Scientist: The target is the bacillithiol system redox-active protein YtxJ, from Bacteroidota. Its sequence: MINWIPFNSVEQIHEIQERSKEVPCLIFKHSTSCSISALAKHRLENYWDLDDTQVEVYFLDLLRHRPISNQIAEDYGVWHESPQILLIRDGKCVYHSSHLDITVHNIKEHLEVPMDS
The binder we start from: SREAFQAFLSLFAAYVEEMSYEQLQALLHKIRREYEQAVARGENEEYIREYEAMMILTERFIERYEQ

A model of the two together, with the target as the first chain:
Amino acid sequence: MINWIPFNSVEQIHEIQERSKEVPCLIFKHSTSCSISALAKHRLENYWDLDDTQVEVYFLDLLRHRPISNQIAEDYGVWHESPQILLIRDGKCVYHSSHLDITVHNIKEHLEVPMDS
Amino acid sequence: SREAFQAFLSLFAAYVEEMSYEQLQALLHKIRREYEQAVARGENEEYIREYEAMMILTERFIERYEQ
Repeated sequence: MINWIPFNSVEQIHEIQERSKEVPCLIFKHSTSCSISALAKHRLENYWDLDDTQVEVYFLDLLRHRPISNQIAEDYGVWHESPQILLIRDGKCVYHSSHLDITVHNIKEHLEVPMDS
Repeated sequence: SREAFQAFLSLFAAYVEEMSYEQLQALLHKIRREYEQAVARGENEEYIREYEAMMILTERFIERYEQ
């Protein structure tokens, strides 16, 4: 079960960046006017097996908060897409995907990436 | 559940309904690869069924162009 944290203010952009130094933060961009956004949300919720100690999940409503999405795209250097996830670790976007690539497996894979190579 | 799977099918059908022939072909290639990987990882049956359904539906939309 996903504990969605509402992402509804510009001030949360910095808060998420700082929080990501303690626990990975996932930003999910969603538009209710888009069937693929609903599909992505459904697939995440149906197969979700992570808890908030492993990742904190933020819900960004694109119809209400497009300026926040635009600032995130600029700050992290990731072109805006809908739907889209951005995985933030240590203040950096380490993984992003969109549409059908938004899966629990892909998220978990990038939570498990070793930092050395 | 059966309701979750029905919702999935409806959402996916709406997604592919507007796709071009070229987009559907690229999508099918991608879905087949993801299906093989999901099977290899031993994903649960409901998850595997979603990929099977996506392949079938995408193939049917492609066939409408090729007739």

Colleague: Both the structures and the verdicts on binding here are computed; none of them has been measured.

Scientist: The first candidate carries one edit, Leu11Met, on the binder's first helix. One flexible nonpolar side chain replaces another. Does it matter?

Colleague: Hardly: predicted binding is about the same, so the template stays as it is. Leu11 packs against the target's Ala38 and Leu39. Met11 keeps both and also reaches the target's His42. Probably the two side chains are close enough in size and polarity to do the same job.

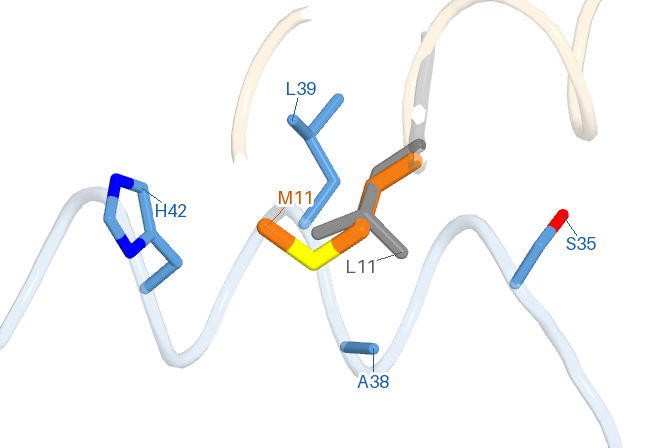
Leu11Met, with the old side chain in gray, the new one in orange and the target's Ser35, Ala38, Leu39 and His42 in blue. Each close-up shows one of several predicted models, with close polar atoms joined by dashes; some don't hold up in repeat predictions, and the text doesn't count them.

Scientist: Next, Tyr15Trp + Glu36Arg. Position 15 is on helix 1, and position 36 is on helix 2. What does the model make of the pair?

Colleague: This candidate is predicted to improve binding, and both edits enter the template. Tyr15 packs on the target's Ile36 and Leu100. Trp15 keeps those contacts, and its backbone now hydrogen-bonds to the target's Ser35. Residue 36 has no steady contact with the target before or after. The contacts therefore point to position 15, where a larger, less polar ring plausibly suits nonpolar neighbors, but the two edits weren't separated.

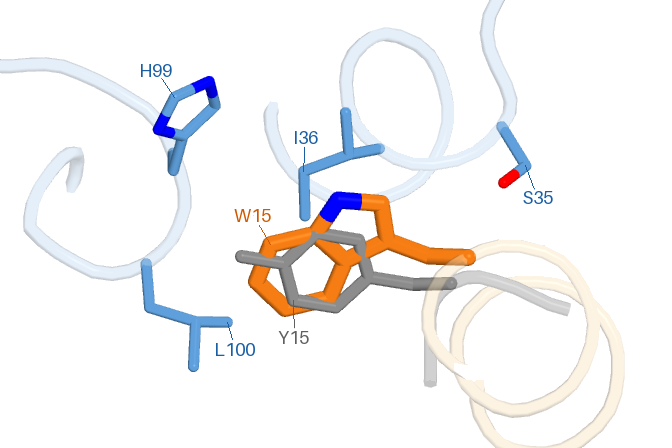
Tyr15Trp beside the target's Ser35, Ile36, His99 and Leu100.

Scientist: With Trp15 in place, the next candidate is Leu11Phe + Trp15Gln. One edit adds an aromatic ring on helix 1, and the other takes one away.

Colleague: The modelled interaction gets far weaker, and the template is kept. Before the edits, Leu11 packs on the target's Ser35, Ala38 and Leu39, and Trp15 on Ile36 and Leu100. Afterwards the model can't settle on a trustworthy placement, so there are no new contacts to read. Polar Gln15 would be a poor match for Ile36 and Leu100, which may contribute, though Phe11 could be equally to blame.

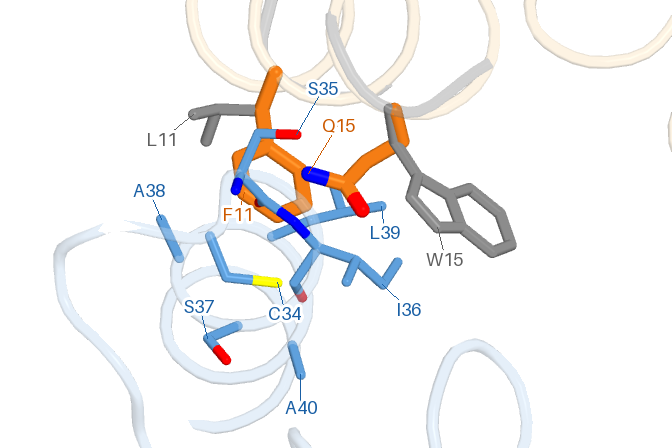
Leu11Phe and Trp15Gln, laid onto the earlier design's pose, near the target's Ile36, Ala38 and Leu39.

Scientist: Now a single edit on helix 2, Glu34Leu. It swaps a negative charge for a nonpolar side chain. Is that a gain or a loss?

Colleague: A gain, by the model: the candidate is more likely to bind, and Leu34 joins the template. Glu34 sits close to the target's Asp101, negative beside negative. Leu34 packs on the target's Leu100 instead. Since this edit is alone, the credit is its own. The likely reason is that it removes a repulsion and adds nonpolar contact.

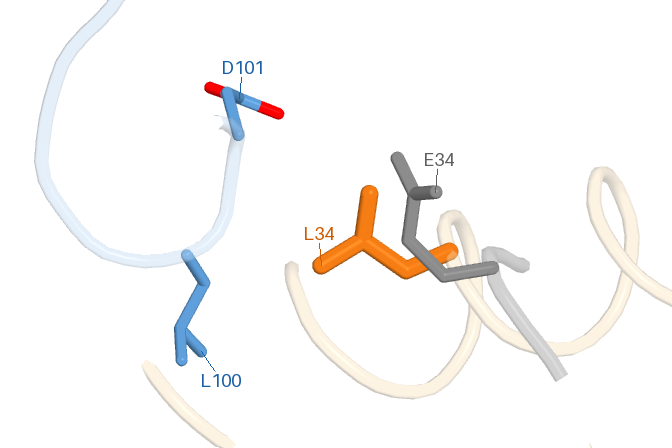
Glu34Leu beside the target's Leu100 and Asp101.

Scientist: Then three together: Ala13Arg + Arg41Gln + Glu46Ser. They fall on helices 1, 2 and 3, and two of them remove a charge.

Colleague: Predicted binding barely moves, and the template doesn't change. Residue 13 has no steady contact either way. Arg41 packs on the target's His105 and hydrogen-bonds to its Asn106, while Gln41 only grazes His105. Ser46 keeps what Glu46 had, a backbone hydrogen bond to the target's Tyr47 and packing against it. The loss at position 41 seems to cost little here, unless another edit offsets it.

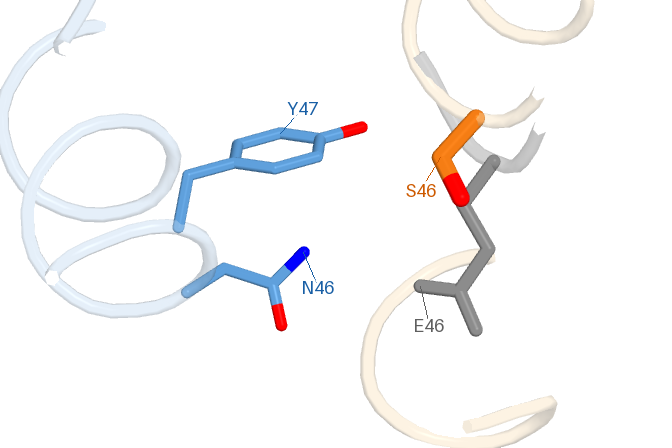
Glu46Ser beside the target's Asn46 and Tyr47.

Scientist: Another three: Ala7Lys + Leu9Ala on helix 1, and Tyr47Val on helix 3. That adds a charge, trims a side chain and removes a ring.

Colleague: The model favors this candidate over the template, so all three edits are carried forward. Ala7 has only a slight contact with the target's His42, and Lys7 packs on it. Residue 9 has no steady contact before or after. The binder's Tyr47 packs on the target's Tyr47 and Thr103, while Val47 keeps only the target's Tyr47. Lys7's longer side chain may help by covering more of His42, but the trio wasn't split, so no single edit earns the credit.

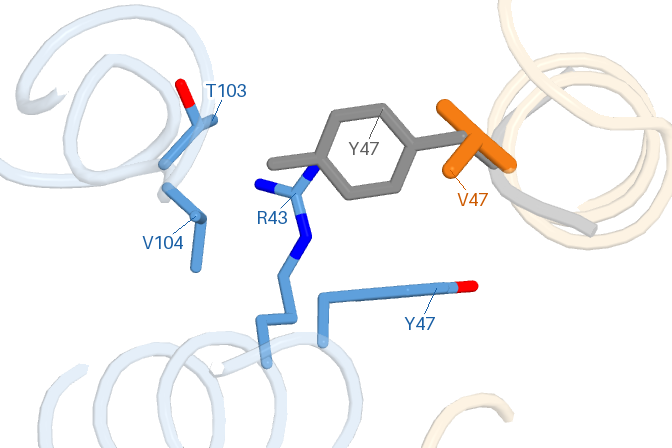
Tyr47Val beside the target's Arg43, Tyr47, Thr103 and Val104.

Scientist: From that template, Val47Ile + Glu50Arg, both on helix 3. The first is a small change in size, the second a reversal of charge.

Colleague: Binding is predicted to be badly impaired, and the template stands. Val47 packs on the target's Tyr47. Glu50 forms a salt bridge with the target's Arg43, and it also hydrogen-bonds to and packs on Tyr47. With the edits, the model gives no placement it trusts. Arg50 would bring a positive charge towards the positive Arg43, a plausible source of trouble, although Val47Ile isn't ruled out.

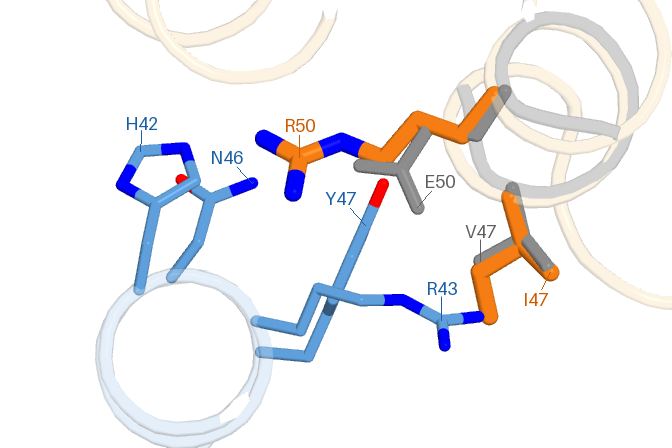
Val47Ile and Glu50Arg, laid onto the earlier design's pose, near the target's His42, Arg43, Asn46 and Tyr47.

Scientist: What about Lys7Gln + Phe8Tyr + Asn44Arg? The first two are neighbors on helix 1, and the third is in the loop before helix 3.

Colleague: The candidate is less likely to bind, by the model, and isn't adopted. Lys7 packs on the target's His42, but Gln7 merely brushes it. Tyr8 keeps Phe8's packing on the target's Leu39 and Arg43 and adds His42. Residue 44 has only a marginal contact with the target's Tyr47 either way. Elsewhere, Glu46 loses its hydrogen bond to Asn46, and Glu50 its salt bridge with Arg43. Those losses fit the result, but they can't be traced to one edit.

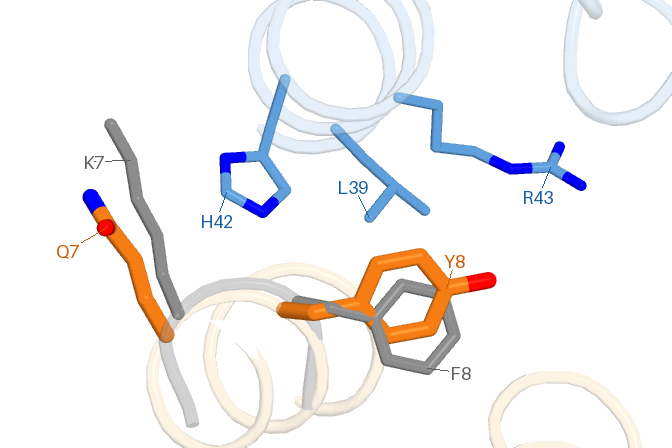
Lys7Gln and Phe8Tyr beside the target's Leu39, His42 and Arg43.

Scientist: Next, Ile31Val on helix 2 with Glu43Ala in the loop. Both side chains get smaller.

Colleague: The two designs come out level, and the template is retained. Ile31 packs on the target's Leu100, and Val31 just touches it. Glu43 has a faint contact with the target's His105, and Ala43 has none. The binder's Arg41 also loses its hydrogen bond to His105. These look like contacts at the margin, which the model can spare.

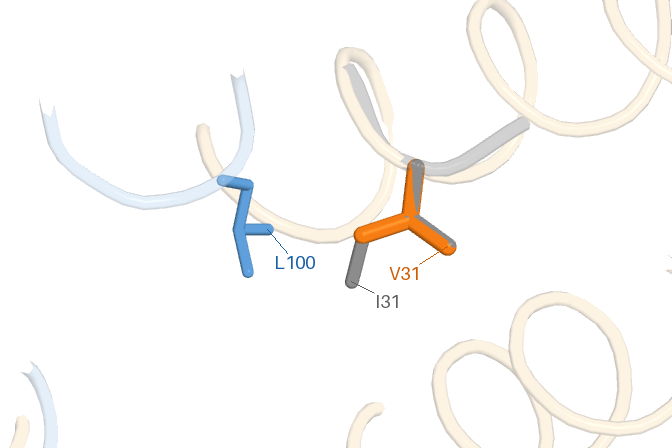
Ile31Val beside the target's Leu100.

Scientist: Back to position 15, alone this time: Trp15Ile. The ring goes, but the side chain stays nonpolar.

Colleague: There's no real difference in predicted binding, so Trp15 remains in the template. Trp15 packs on the target's Ile36 and Leu100, and its backbone hydrogen-bonds to Ser35. Ile15 gives up Leu100 and that hydrogen bond, but packs on Ser35, Ile36 and Leu39. It seems that a sizeable nonpolar side chain is enough here, and that the ring itself isn't essential.

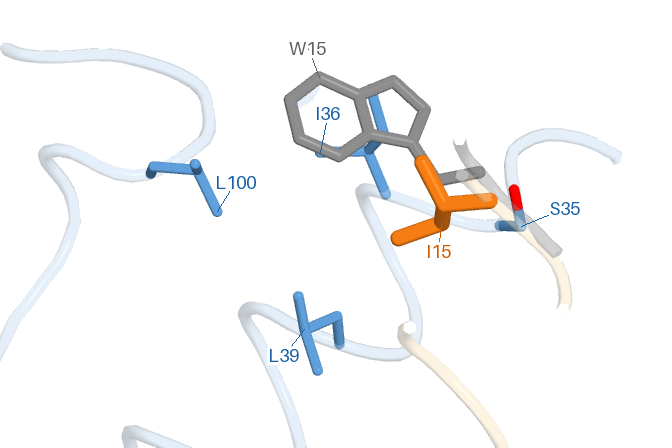
Trp15Ile beside the target's Ser35, Ile36, Leu39 and Leu100.

Scientist: Phe8Asn + Tyr51Met, then. Helix 1 gains a small polar side chain, and helix 3 loses a hydroxyl.

Colleague: This one is predicted to bind far less well, and the template is unchanged. Phe8 packs on the target's Leu39 and Arg43, and Asn8 keeps only Leu39. Tyr51 hydrogen-bonds to Arg43, while Met51 has no steady contact. Lys7 gains a hydrogen bond to His42, and Glu50 packs on Arg43, but Leu34 loses its packing on Leu100. Both edits weaken the hold on Arg43, which may be the common thread.

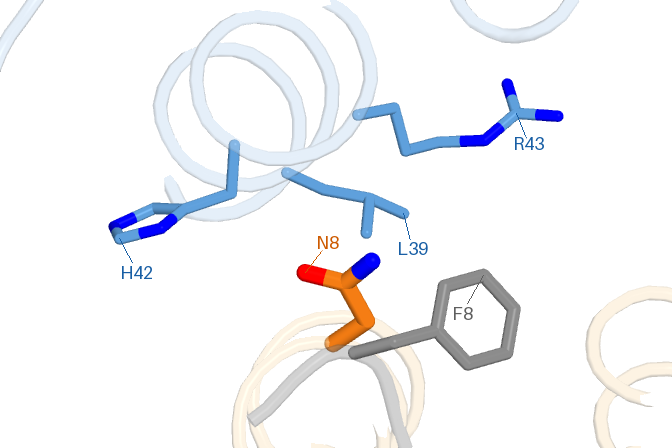
Phe8Asn beside the target's Leu39, His42 and Arg43.

Scientist: Now Phe8Ile + Leu11Gly + Arg41Lys. Two nonpolar positions on helix 1 shrink, and helix 2 keeps its positive charge.

Colleague: A steep drop in predicted binding, so nothing is carried forward. In the template, Phe8 packs on the target's Leu39 and Arg43, Leu11 on Ala38 and Leu39, and Arg41 packs on and hydrogen-bonds to His105. The edited binder has no reliably modelled placement. Gly11 has no side chain to cover Ala38 and Leu39, which probably hurts, but the share of each edit is unknown.

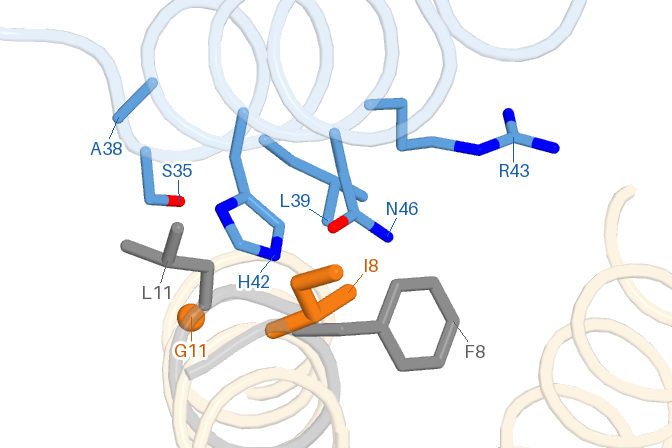
Phe8Ile and Leu11Gly, laid onto the earlier design's pose, near the target's Ala38, Leu39, His42 and Arg43.

Scientist: Ala4Lys + Leu27Phe comes next. Both side chains grow, one near the start of helix 1 and one on helix 2.

Colleague: The model marks it down heavily, and the template holds. Yet the edited positions seem to gain. Lys4 keeps Ala4's backbone hydrogen bond to the target's His42 and also packs on Asn46. Leu27 only skims the target's Leu100, whereas Phe27 packs on it. Elsewhere, Trp15 loses its backbone hydrogen bond to Ser35, and Ile31 its packing on Leu100. Those losses look too modest for so large a fall, so the contacts don't really explain it.

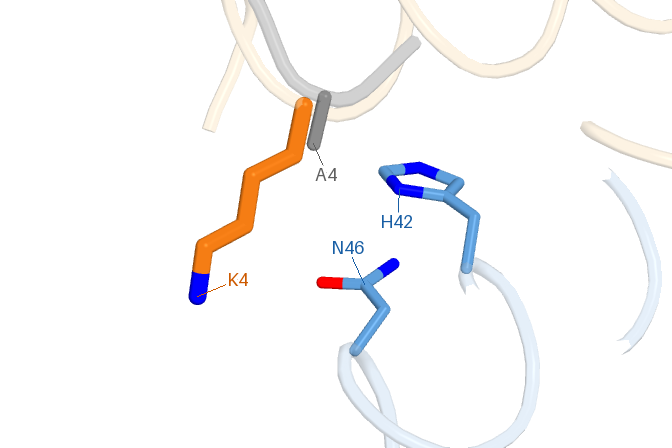
Ala4Lys beside the target's His42 and Asn46.

Scientist: Here's a candidate that shifts charge in three places: Lys7Glu on helix 1, with Leu27Asp + Lys30Phe on helix 2.

Colleague: It is predicted to impair binding severely, and the template stays. The binder also settles differently on the target, so the contacts can't be matched one for one. Lys7 packs on His42, while Glu7 hydrogen-bonds to the target's Tyr47. Asp27 hydrogen-bonds to Ser35, where Leu27 had only a light touch on Leu100. Lys30 forms a salt bridge with the target's Asp101, but Phe30 packs on Cys34 and Ile36. Losing that charge pairing may matter, though three edits are mixed together.

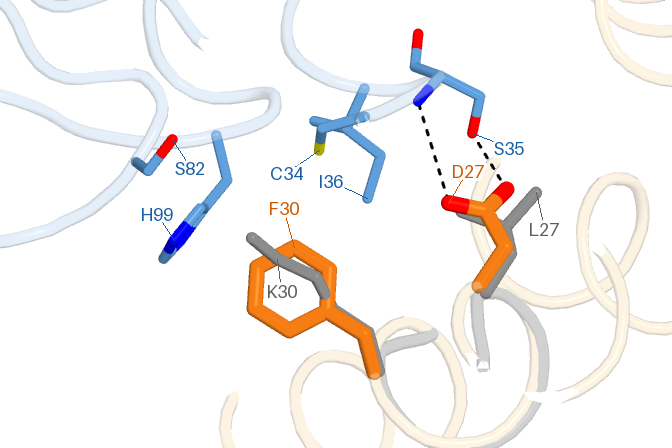
Leu27Asp and Lys30Phe, with the old binder laid onto the new pose, near the target's Cys34, Ser35, Ile36, Ser82 and His99.

Scientist: Phe8Tyr returns, now with Glu18Leu at the far end of helix 1 and Glu50Gln on helix 3.

Colleague: The modelled interaction becomes much weaker, and the template isn't replaced. Tyr8 hydrogen-bonds to the target's Asn46 and to the backbone of His42, and packs on His42 and Arg43, but it leaves Leu39. Glu18 has a slight contact with Ser35, and Leu18 has none. Gln50 keeps the hydrogen bond to the target's Tyr47, but not the salt bridge with Arg43. A neutral side chain can't form that bridge, a likely part of the loss, though not a proven one.

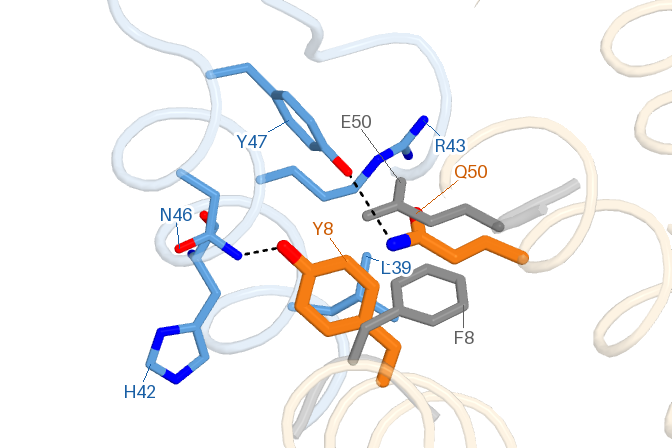
Phe8Tyr and Glu50Gln beside the target's Leu39, His42, Arg43, Asn46 and Tyr47.

Scientist: Asn44Thr in the loop, with Tyr51Gln on helix 3. Can glutamine stand in for that tyrosine?

Colleague: Not in this pairing: the candidate is predicted to bind less well, and the template is kept. Tyr51 hydrogen-bonds to the target's Arg43, but Gln51 barely reaches it. Asn44's faint contact with the target's Tyr47 disappears with Thr44, and Ile31 no longer packs on Leu100. The weaker hold on Arg43 is the likelier cause, since residue 44 had little to lose.

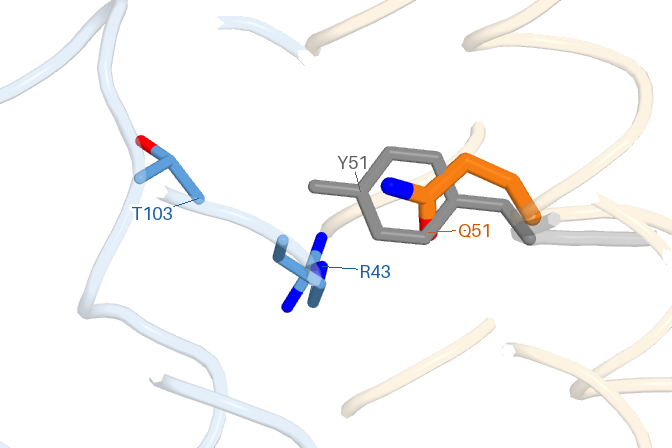
Tyr51Gln beside the target's Arg43 and Thr103.

Scientist: Position 27 again, by itself: Leu27Ile. Only the shape of the side chain changes.

Colleague: The prediction is essentially unchanged, so Leu27 stays in the template. Leu27 lightly touches the target's Leu100, and Ile27 packs on it. The extra contact brings no visible benefit, perhaps because the two side chains are so alike in size and polarity.

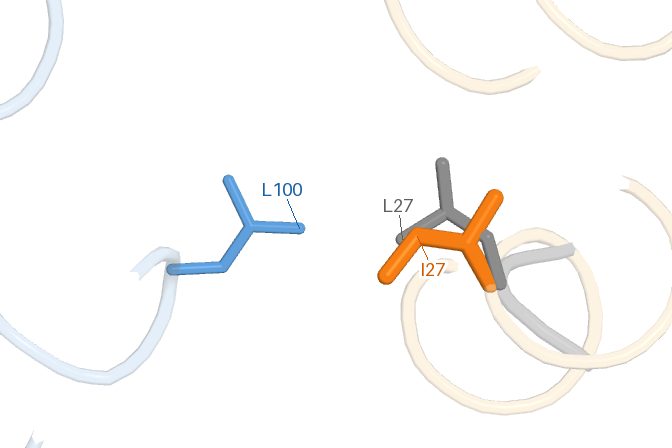
Leu27Ile beside the target's Leu100.

Scientist: And Phe12Leu + Arg41Met? Helix 1 loses a ring, and helix 2 loses a positive charge.

Colleague: Binding is predicted to suffer, and the template is left alone. Phe12 packs on the target's Leu39, and Leu12 scarcely meets it. Met41 still packs on His105, but lacks Arg41's hydrogen bond. Trp15 newly packs on Leu39, while Phe8 loses Arg43 and Ile31 loses Leu100. The smaller Leu12 probably covers less nonpolar surface, but the two edits can't be told apart.

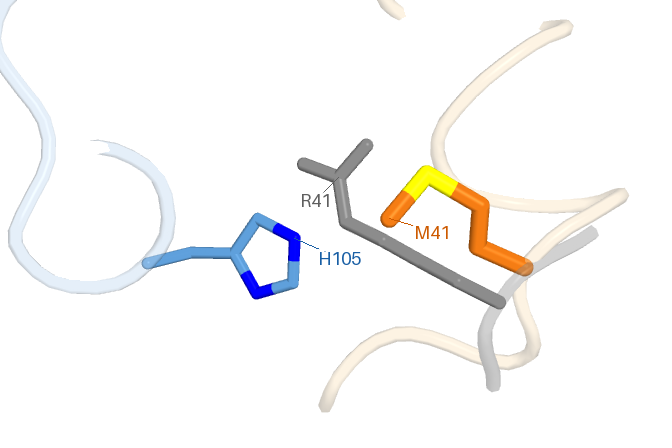
Arg41Met beside the target's His105.

Scientist: So which design ends up on top?

Colleague: The template that has stood since Ala7Lys + Leu9Ala + Tyr47Val. It also carries Tyr15Trp, Glu36Arg and Glu34Leu, and it is predicted to bind far better than the starting design. Its sequence: SREAFQKFASLFAAWVEEMSYEQLQALLHKIRRLYRQAVARGENEEVIREYEAMMILTERFIERYEQ

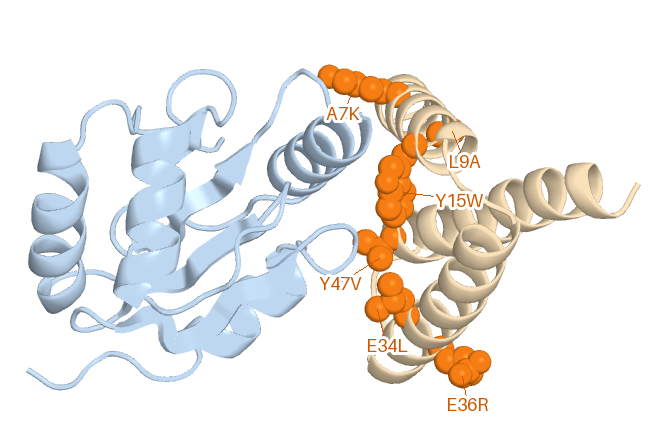
The whole final complex, with the target in pale blue, the binder in pale orange and the side chains that differ from the start as orange spheres.

Scientist: What does this target want from a binder, then?

Colleague: The predictions favor a nonpolar face on helix 1. Phe8, Leu11, Phe12 and Trp15 cover the target's Ala38, Leu39, Ile36 and Leu100. Met serves as well as Leu at 11, and Ile as well as Trp at 15. Every candidate that changed Phe8 or Phe12 fell, always alongside other edits, so keeping those rings is the cautious choice.

On helix 2, the clearest lesson is position 34: nonpolar Leu is favored over Glu, which sat near Asp101. Lys30 suits that same Asp101 by charge, though its replacement was tested only in a mixture. Leu or Ile will do at 27.

On helix 3, the predictions favor Glu50 and Tyr51, which both engage Arg43. Each candidate that altered either one lost ground, but never through that edit alone. Lys7, packing on His42, looks useful with the same reservation. Position 41 is less clear: Gln was tolerated in one mixture, while Lys and Met appeared in candidates that fell.

What to avoid, then, is negative charge near Asp101, positive charge near Arg43, and polar or missing side chains where helix 1 meets Leu39 and its nonpolar neighbors. And a new contact isn't proof of progress: Phe27 gained one in a candidate that fell sharply, and Ile27 gained one for no predicted benefit.